Engineer: The starting design is an antibody Fv against a BrnT family toxin from Alphaproteobacteria. How does it sit on the target?

Target sequence: MAFGDRIFEDDDHLLIPSIREVDGEERFKVVGIVEEKLFTGVFVWRGDLPRFISVRRSNKGEERTYRTAG

Starting design: VH: DVQLQESGPSLVKPSQTLSLTCSVTGDSISYPVWSWIRKFPGNRLEYMGYVFYSGSAYYNPSLKSRISITRDTSKNQYYLDLNSVTTEDTATYYCANWSLDYWGQGTLVTVSA VL: DIVLTQSPATLSVTPGNSVSLSCRASQSRRINLHWYQQKSHESPRLLIKYRRRRASGIPSRFRGRGRGTRFRLSINSVETEDFGMYFCQQTRGRRMTFGGGTKLEIK

Predicted structure:
């Protein structure tokens, strides 16, 4: 299992659409906890599967969104 | 903060193409993806698909051969075309953003001979 | 596709009492689950996003929870403006589906 796929295992993960301006291809971000740290995976869909372009620690905006109280 | 308004015909004959427009006003730049949803008689909701403002679209597989979702970013408008309609396509049609927290008021389209 | 089954179909309640609405998914992996209210002659209104997060302006009497395939919307001390239809909705990949709805009506 690629590291990015582990982000989807967080029951609280977020799925956020994004735009890549270079070629206009739709992209998505998945935000979730892996090993007690918050990560963001940037990916495109290939069929029903994510193909990750990058996986990084989440930025402050993404952390704020993830931590919004319910 | 955005507002959405659906427009188009309220009556369409079987076998024709249903064509609707979603006009978006306000801060639309913050929302890269726009959706179409319909509600059938009997309160069943169906997600139809979306389009990115860049033009990339995704369609519900159940509609894939009949549906087209497009946009004109200069007019801030998003379009639904549903081909070869039948009476089973009678529904209230809504546009909304990706997260479905901003919805248009909906427009009832009746498919009848 | 993921099937969402809502129960009960209709729930009758006296204002002031609390209720819990059920939504069951046919599978649990990689889904996001959301809740909407739709009153007569209105568009759907987002109540709860991502299982448990209240949308902006939603009163605290609305609470979402769940894990796996089982999700619930709680409404503590139902108010007269709460009557209407409630839908759960899931996203998995690019596919979105809605539950069949629960009608909340005055007893």

Analyst: Structures and binding outcomes here are all predicted from computer models, not measured. Numbering is sequential along each chain, with HC for heavy and LC for light.

HC Phe52 and Trp98 cover the target's Pro17 and Phe28, and HC Tyr50 hydrogen-bonds to target Glu26. LC Asn32 and Tyr50 meet the target from His13 to Leu15, while LC arginines pair with its Asp5, Asp11, Asp12, Glu26 and Asp48.

Engineer: Should HC phenylalanine 52 to asparagine be considered a downgrade?

Analyst: Yes, a large predicted downgrade. In CDR-H2, Phe52 lies against the target's Pro17, Ile19, Glu26 and Phe28. Asparagine hydrogen-bonds to Glu26 but leaves the others, and HC Trp98 also loses Phe28. A small polar group probably cannot replace a ring on this largely nonpolar surface.

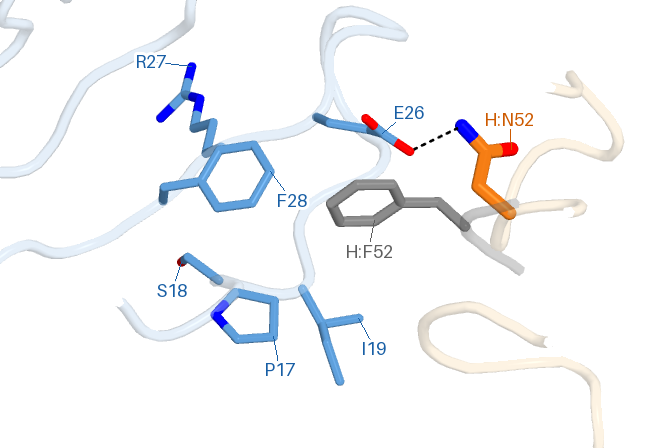
HC phenylalanine 52 to asparagine near target Pro17, Ile19, Glu26 and Phe28, with the old side chain gray, the new one orange and target residues blue. Dashes in these pictures mark polar contacts in a single prediction; the discussion ignores those that don't recur across predictions.

Engineer: Is the LC tyrosine 50 to methionine variant a poorer binder?

Analyst: Yes, it is predicted to be poorer. This CDR-L2 tyrosine rests on target Leu14 and hydrogen-bonds to the backbone of Leu15. Methionine keeps the packing but has no hydroxyl for the bond. LC Asn32 and Arg51 lose backbone bonds too, suggesting that the tyrosine steadies its neighbors.

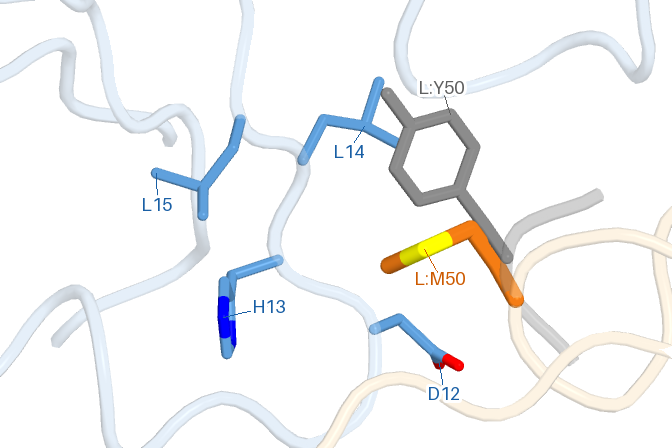
LC tyrosine 50 to methionine, beside target Leu14 and Leu15.

Engineer: With HC phenylalanine 52 to tyrosine, would you expect stronger or weaker binding?

Analyst: Stronger, by prediction, so this becomes the best design so far. Tyrosine trades the contacts with target Pro17, Ile19 and Phe28 for a hydrogen bond to the Ser18 backbone and packing along Glu25 and Glu26. HC Pro32 and Tyr50 take up Pro17 and Phe28, and HC Ser56 bonds to Glu26. Unlike asparagine, tyrosine adds a polar group while keeping the ring, which may be why it suits.

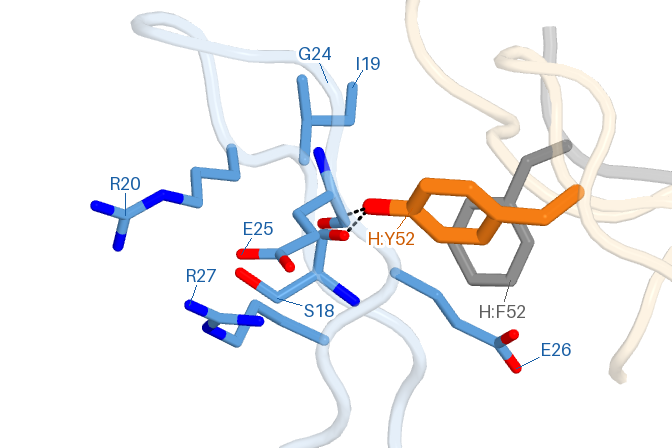
HC phenylalanine 52 to tyrosine, near target Ser18, Glu25 and Glu26.

Engineer: Is LC arginine 30 to glycine a downgrade from that design?

Analyst: Yes, a steep one in the predictions. This CDR-L1 arginine now packs against target Phe8 and forms a salt bridge with Glu9. Glycine only grazes target Asp11, while LC Arg29 loses Glu9 and LC Asn32 loosens from His13. The loop seems to need the arginine's reach and charge.

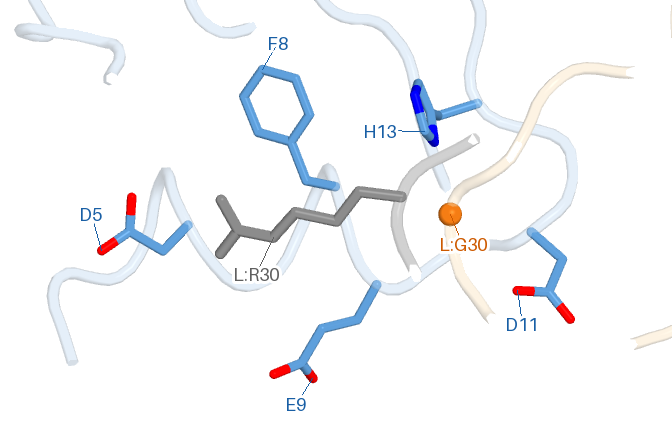
LC arginine 30 to glycine, with target Phe8, Glu9 and Asp11.

Engineer: Does LC arginine 52 to histidine make a poorer binder?

Analyst: No, the predicted binding is equivalent. A salt bridge from CDR-L2 to target Asp12 becomes a hydrogen bond to the same residue, so a full charge appears optional here. The best design so far keeps arginine.

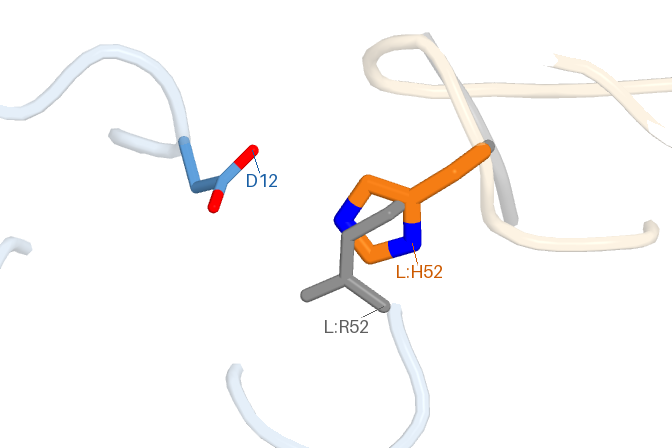
LC arginine 52 to histidine, beside target Asp12.

Engineer: Would you call LC arginine 51 to asparagine stronger or weaker?

Analyst: Weaker, as modelled. Arg51 lies against target Asp11 and pairs with Asp12, whereas the shorter, neutral asparagine makes no lasting contact. Farther off, HC Ser56 loses its bond to target Glu26. This acidic loop probably favors a long, positive side chain at LC 51.

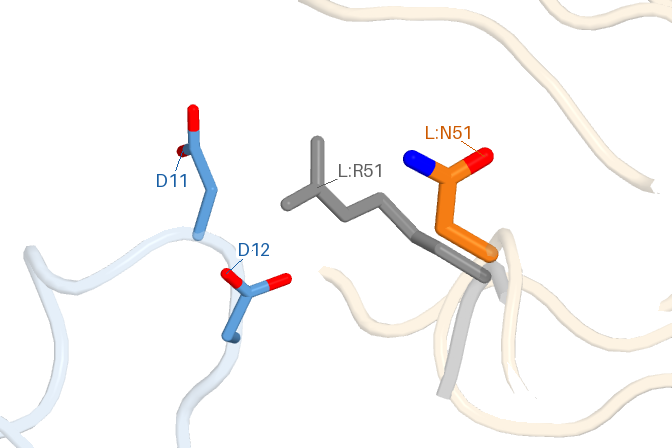
LC arginine 51 to asparagine, facing target Asp11 and Asp12.

Engineer: Should LC tyrosine 50 to glycine count as a downgrade?

Analyst: Yes, a predicted downgrade. Both the packing on target Leu14 and the bond to Leu15 disappear, leaving a faint touch on Asp12. Contacts from HC Tyr50, Ser54 and Ser56 go as well. Since methionine also falls short, the aromatic side chain seems to offer more than bulk.

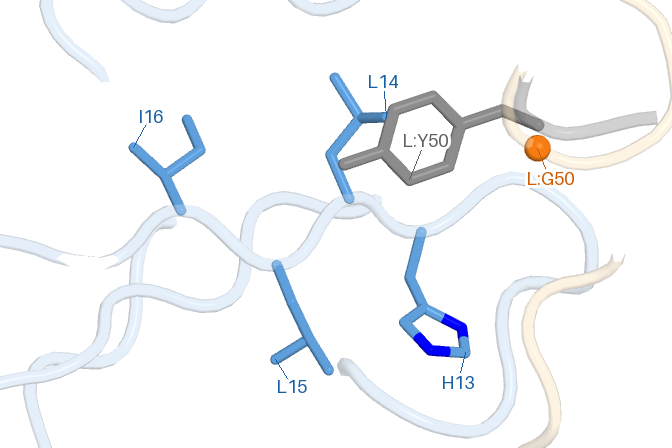
LC tyrosine 50 to glycine, next to target Leu14 and Leu15.

Engineer: On the other chain, is HC tyrosine 50 to asparagine a poorer binder?

Analyst: Yes, it is predicted to be much poorer. From CDR-H2, the tyrosine hydrogen-bonds to target Glu26 and packs against both it and Phe28. Asparagine is apparently too short to hold either. HC Ser54 moves from target Gly24 to Glu26, and HC Trp98 loses its bond to the Leu15 backbone.

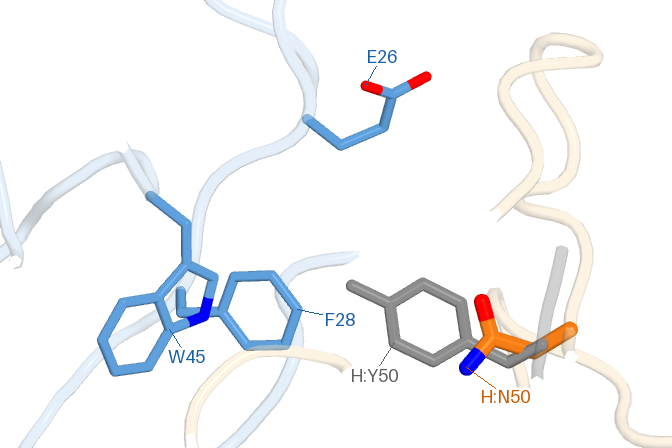
HC tyrosine 50 to asparagine, with target Glu26 and Phe28.

Engineer: If HC serine 56 to tyrosine is made, is the result stronger or weaker?

Analyst: Weaker, the predictions say. Tyrosine keeps the serine's hydrogen bonding to target Glu26 and adds packing on Glu26 and Ile19. However, HC Pro32 comes off Pro17 and Ile19, and HC Tyr50 comes off Phe28. The extra ring may displace more useful contacts than it supplies.

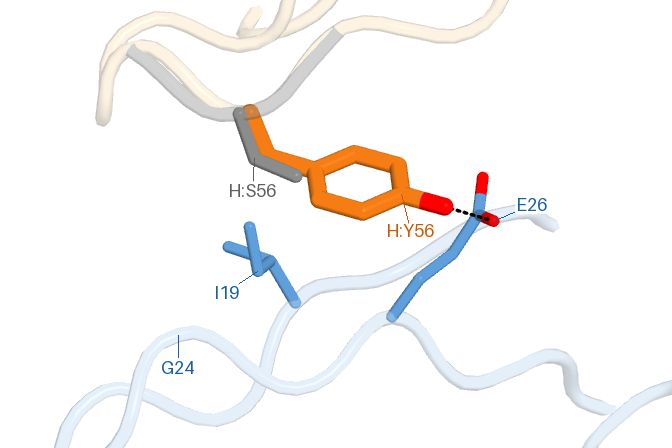
HC serine 56 to tyrosine near target Ile19 and Glu26, with the old binder laid onto the new pose.

Engineer: Would LC arginine 53 to asparagine be a downgrade?

Analyst: Yes, a large predicted downgrade. This CDR-L2 arginine packs against target Tyr66 and hydrogen-bonds to the backbone of Tyr66 and Thr68. The variant has no reliably modelled placement, so its contacts cannot be described. Losing the reach to the target's C-terminal end is only a possible explanation.

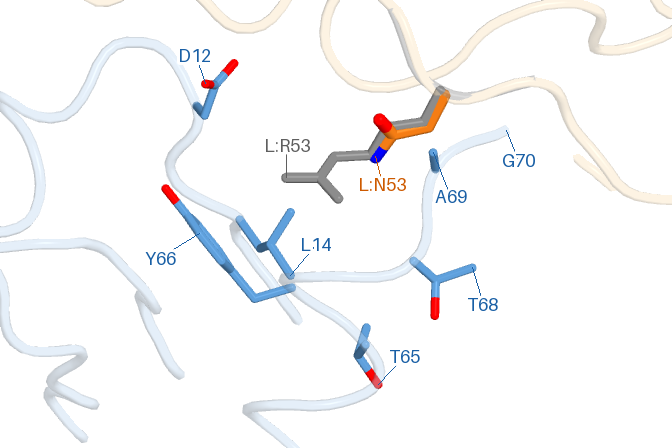
LC arginine 53 to asparagine near target Tyr66 and Thr68, with the variant laid onto the earlier design's pose.

Engineer: Is the LC asparagine 32 to threonine variant a poorer binder?

Analyst: No, it is predicted to bind better, and it joins HC Tyr52 in the best design so far. In CDR-L1, asparagine hydrogen-bonds to the side chain and backbone of target His13, while threonine simply packs against it. HC Tyr53 gains contact with target Arg20, and LC Arg51 loses its bridge to Asp12. A compact, branched residue may fit well, but the contacts do not clearly explain the gain.

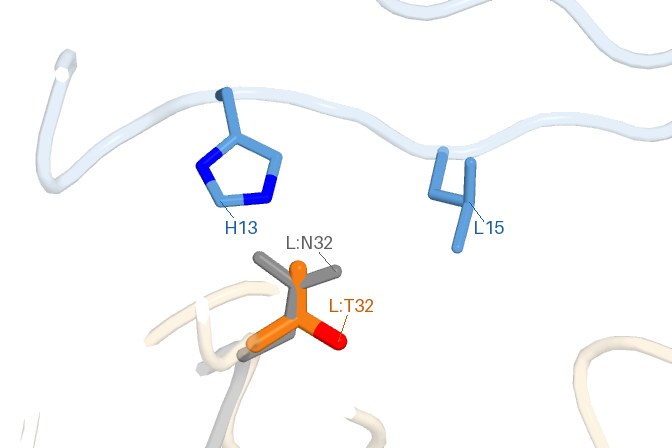
LC asparagine 32 to threonine, beside target His13 and Leu15.

Engineer: Is binding stronger or weaker with HC serine 99 to tyrosine?

Analyst: It is expected to be weaker. This CDR-H3 serine has no consistent contact, whereas tyrosine reaches target Pro17, and LC Arg54 picks up target Gly70. Those added contacts leave the decline unexplained.

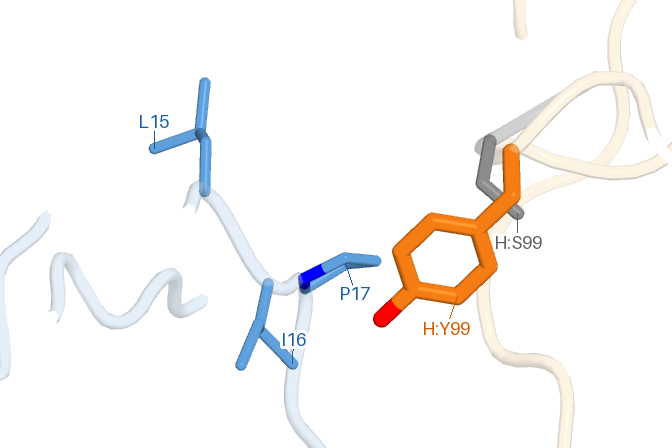
HC serine 99 to tyrosine, near target Leu15, Ile16 and Pro17.

Engineer: Should HC tryptophan 98 to serine be considered a downgrade?

Analyst: Yes, a major one by prediction. The CDR-H3 tryptophan spans the target's Leu15, Pro17 and Phe28 and hydrogen-bonds to the Leu15 backbone. Serine holds none of these. The antibody shifts, HC Pro32 and Val33 leave Pro17, and HC Tyr52 loses Ser18. The broad indole ring likely anchors the heavy chain.

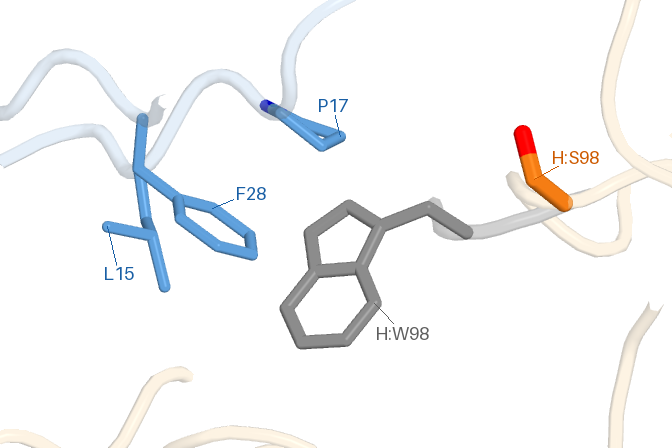
HC tryptophan 98 to serine, facing target Leu15, Pro17 and Phe28.

Engineer: With LC Thr32 in place, does LC arginine 52 to histidine make a poorer binder?

Analyst: No, it is again predicted to be equivalent. This time histidine only brushes target Asp12 and Gly70, and LC Arg95 loses its bridge to Asp48, which suggests that neither salt bridge is decisive. Arginine stays.

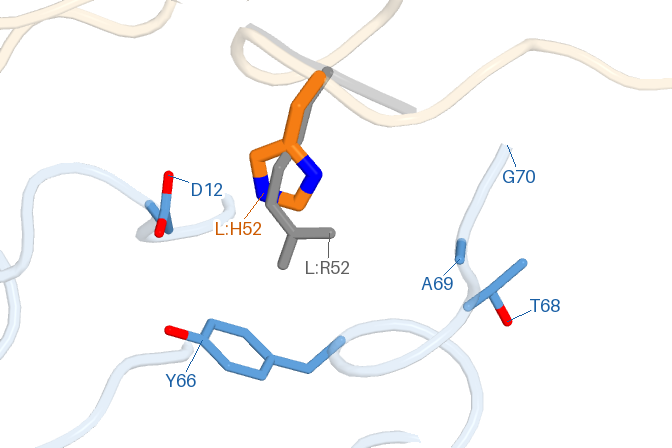
LC arginine 52 to histidine, with target Asp12 and Gly70.

Engineer: Would LC glycine 93 to tyrosine give a stronger or weaker binder?

Analyst: A stronger one in the predictions, and it carries forward into the best design so far. The CDR-L3 glycine hardly reaches target Leu15 and Trp45, while tyrosine nestles against Phe8, Trp45, Leu49 and Pro50. LC Lys49 gains a backbone bond to target Ala69, though LC Tyr50, Arg51 and Arg53 each lose one. Filling a vacant hydrophobic patch probably outweighs those losses.

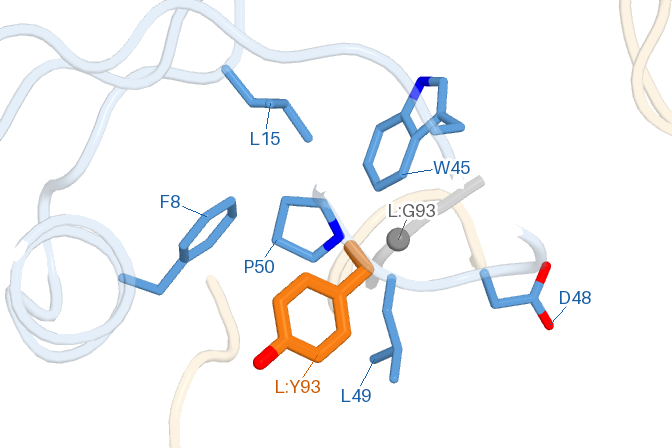
LC glycine 93 to tyrosine, among target Phe8, Trp45, Leu49 and Pro50.

Engineer: Is HC tyrosine 58 to glutamate a downgrade from there?

Analyst: Yes, the predicted drop is large. This CDR-H2 tyrosine only skims target Asp48, and glutamate makes no stable contact. Yet the antibody shifts, HC Trp98 loses its bond to target Leu15, and LC Arg29 and Arg30 stop packing on Glu9. Repulsion from Asp48 or lost support for nearby loops could be responsible, but the slight original contact cannot settle it.

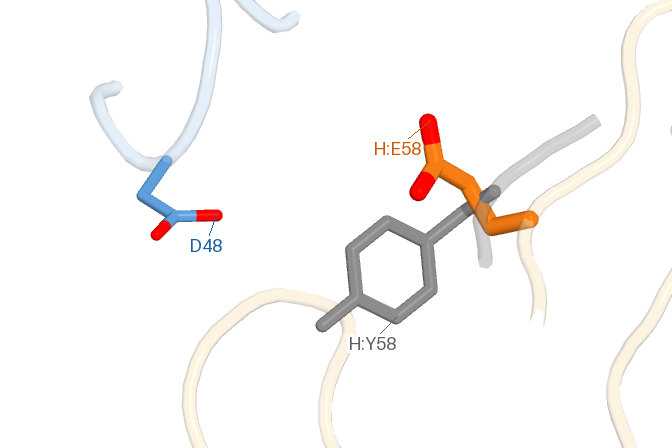
HC tyrosine 58 to glutamate, near target Asp48.

Engineer: Is the LC threonine 32 to tyrosine variant a poorer binder?

Analyst: Yes, far poorer as modelled. Tyrosine keeps target His13 and adds Leu15, but LC Arg29 comes off Glu9, LC Lys49 loses its bond to Ala69, and HC Ser56 loses Glu26. With threonine also ahead of asparagine, this site appears to prefer a compact residue, and a ring may crowd it.

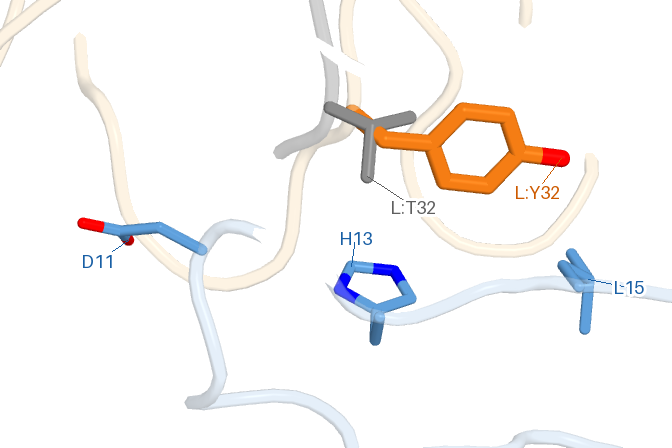
LC threonine 32 to tyrosine, beside target His13 and Leu15.

Engineer: Which design is best overall?

Analyst: The one combining HC phenylalanine 52 to tyrosine, LC asparagine 32 to threonine and LC glycine 93 to tyrosine. It is predicted to bind far better than the start, and its interface is modelled with confidence.

Final design: VH: DVQLQESGPSLVKPSQTLSLTCSVTGDSISYPVWSWIRKFPGNRLEYMGYVYYSGSAYYNPSLKSRISITRDTSKNQYYLDLNSVTTEDTATYYCANWSLDYWGQGTLVTVSA VL: DIVLTQSPATLSVTPGNSVSLSCRASQSRRITLHWYQQKSHESPRLLIKYRRRRASGIPSRFRGRGRGTRFRLSINSVETEDFGMYFCQQTRYRRMTFGGGTKLEIK

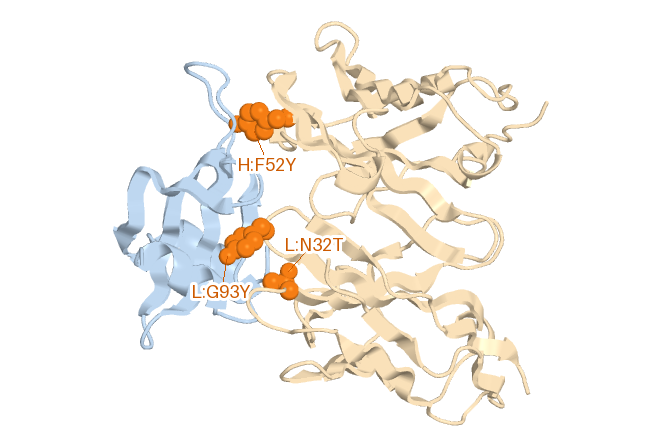
The whole final complex, with the target pale blue, the binder pale orange and side chains that differ from the start as orange spheres.

Engineer: What does this target want from a binder?

Analyst: The predictions favor aromatic rings on its nonpolar patches: HC Trp98 over target Leu15, Pro17 and Phe28, LC Tyr93 among Phe8, Trp45, Leu49 and Pro50, and LC Tyr50 on Leu14. Around target Glu26 they favor tyrosines at HC 50 and 52, which both pack and hydrogen-bond.

They also favor long, positive side chains at LC 30 and 51, facing the target's Glu9, Asp11 and Asp12. Arginine at LC 53 seems to matter near the target's C-terminal end, though its role is less certain, while LC 52 tolerates histidine. Beside target His13, compact threonine does best of the residues tried at LC 32.

They argue against shrinking those aromatic and arginine anchors, placing glutamate at HC 58 near target Asp48, or putting tyrosine at HC 56, HC 99 or LC 32, where the ring adds contacts yet lowers predicted binding.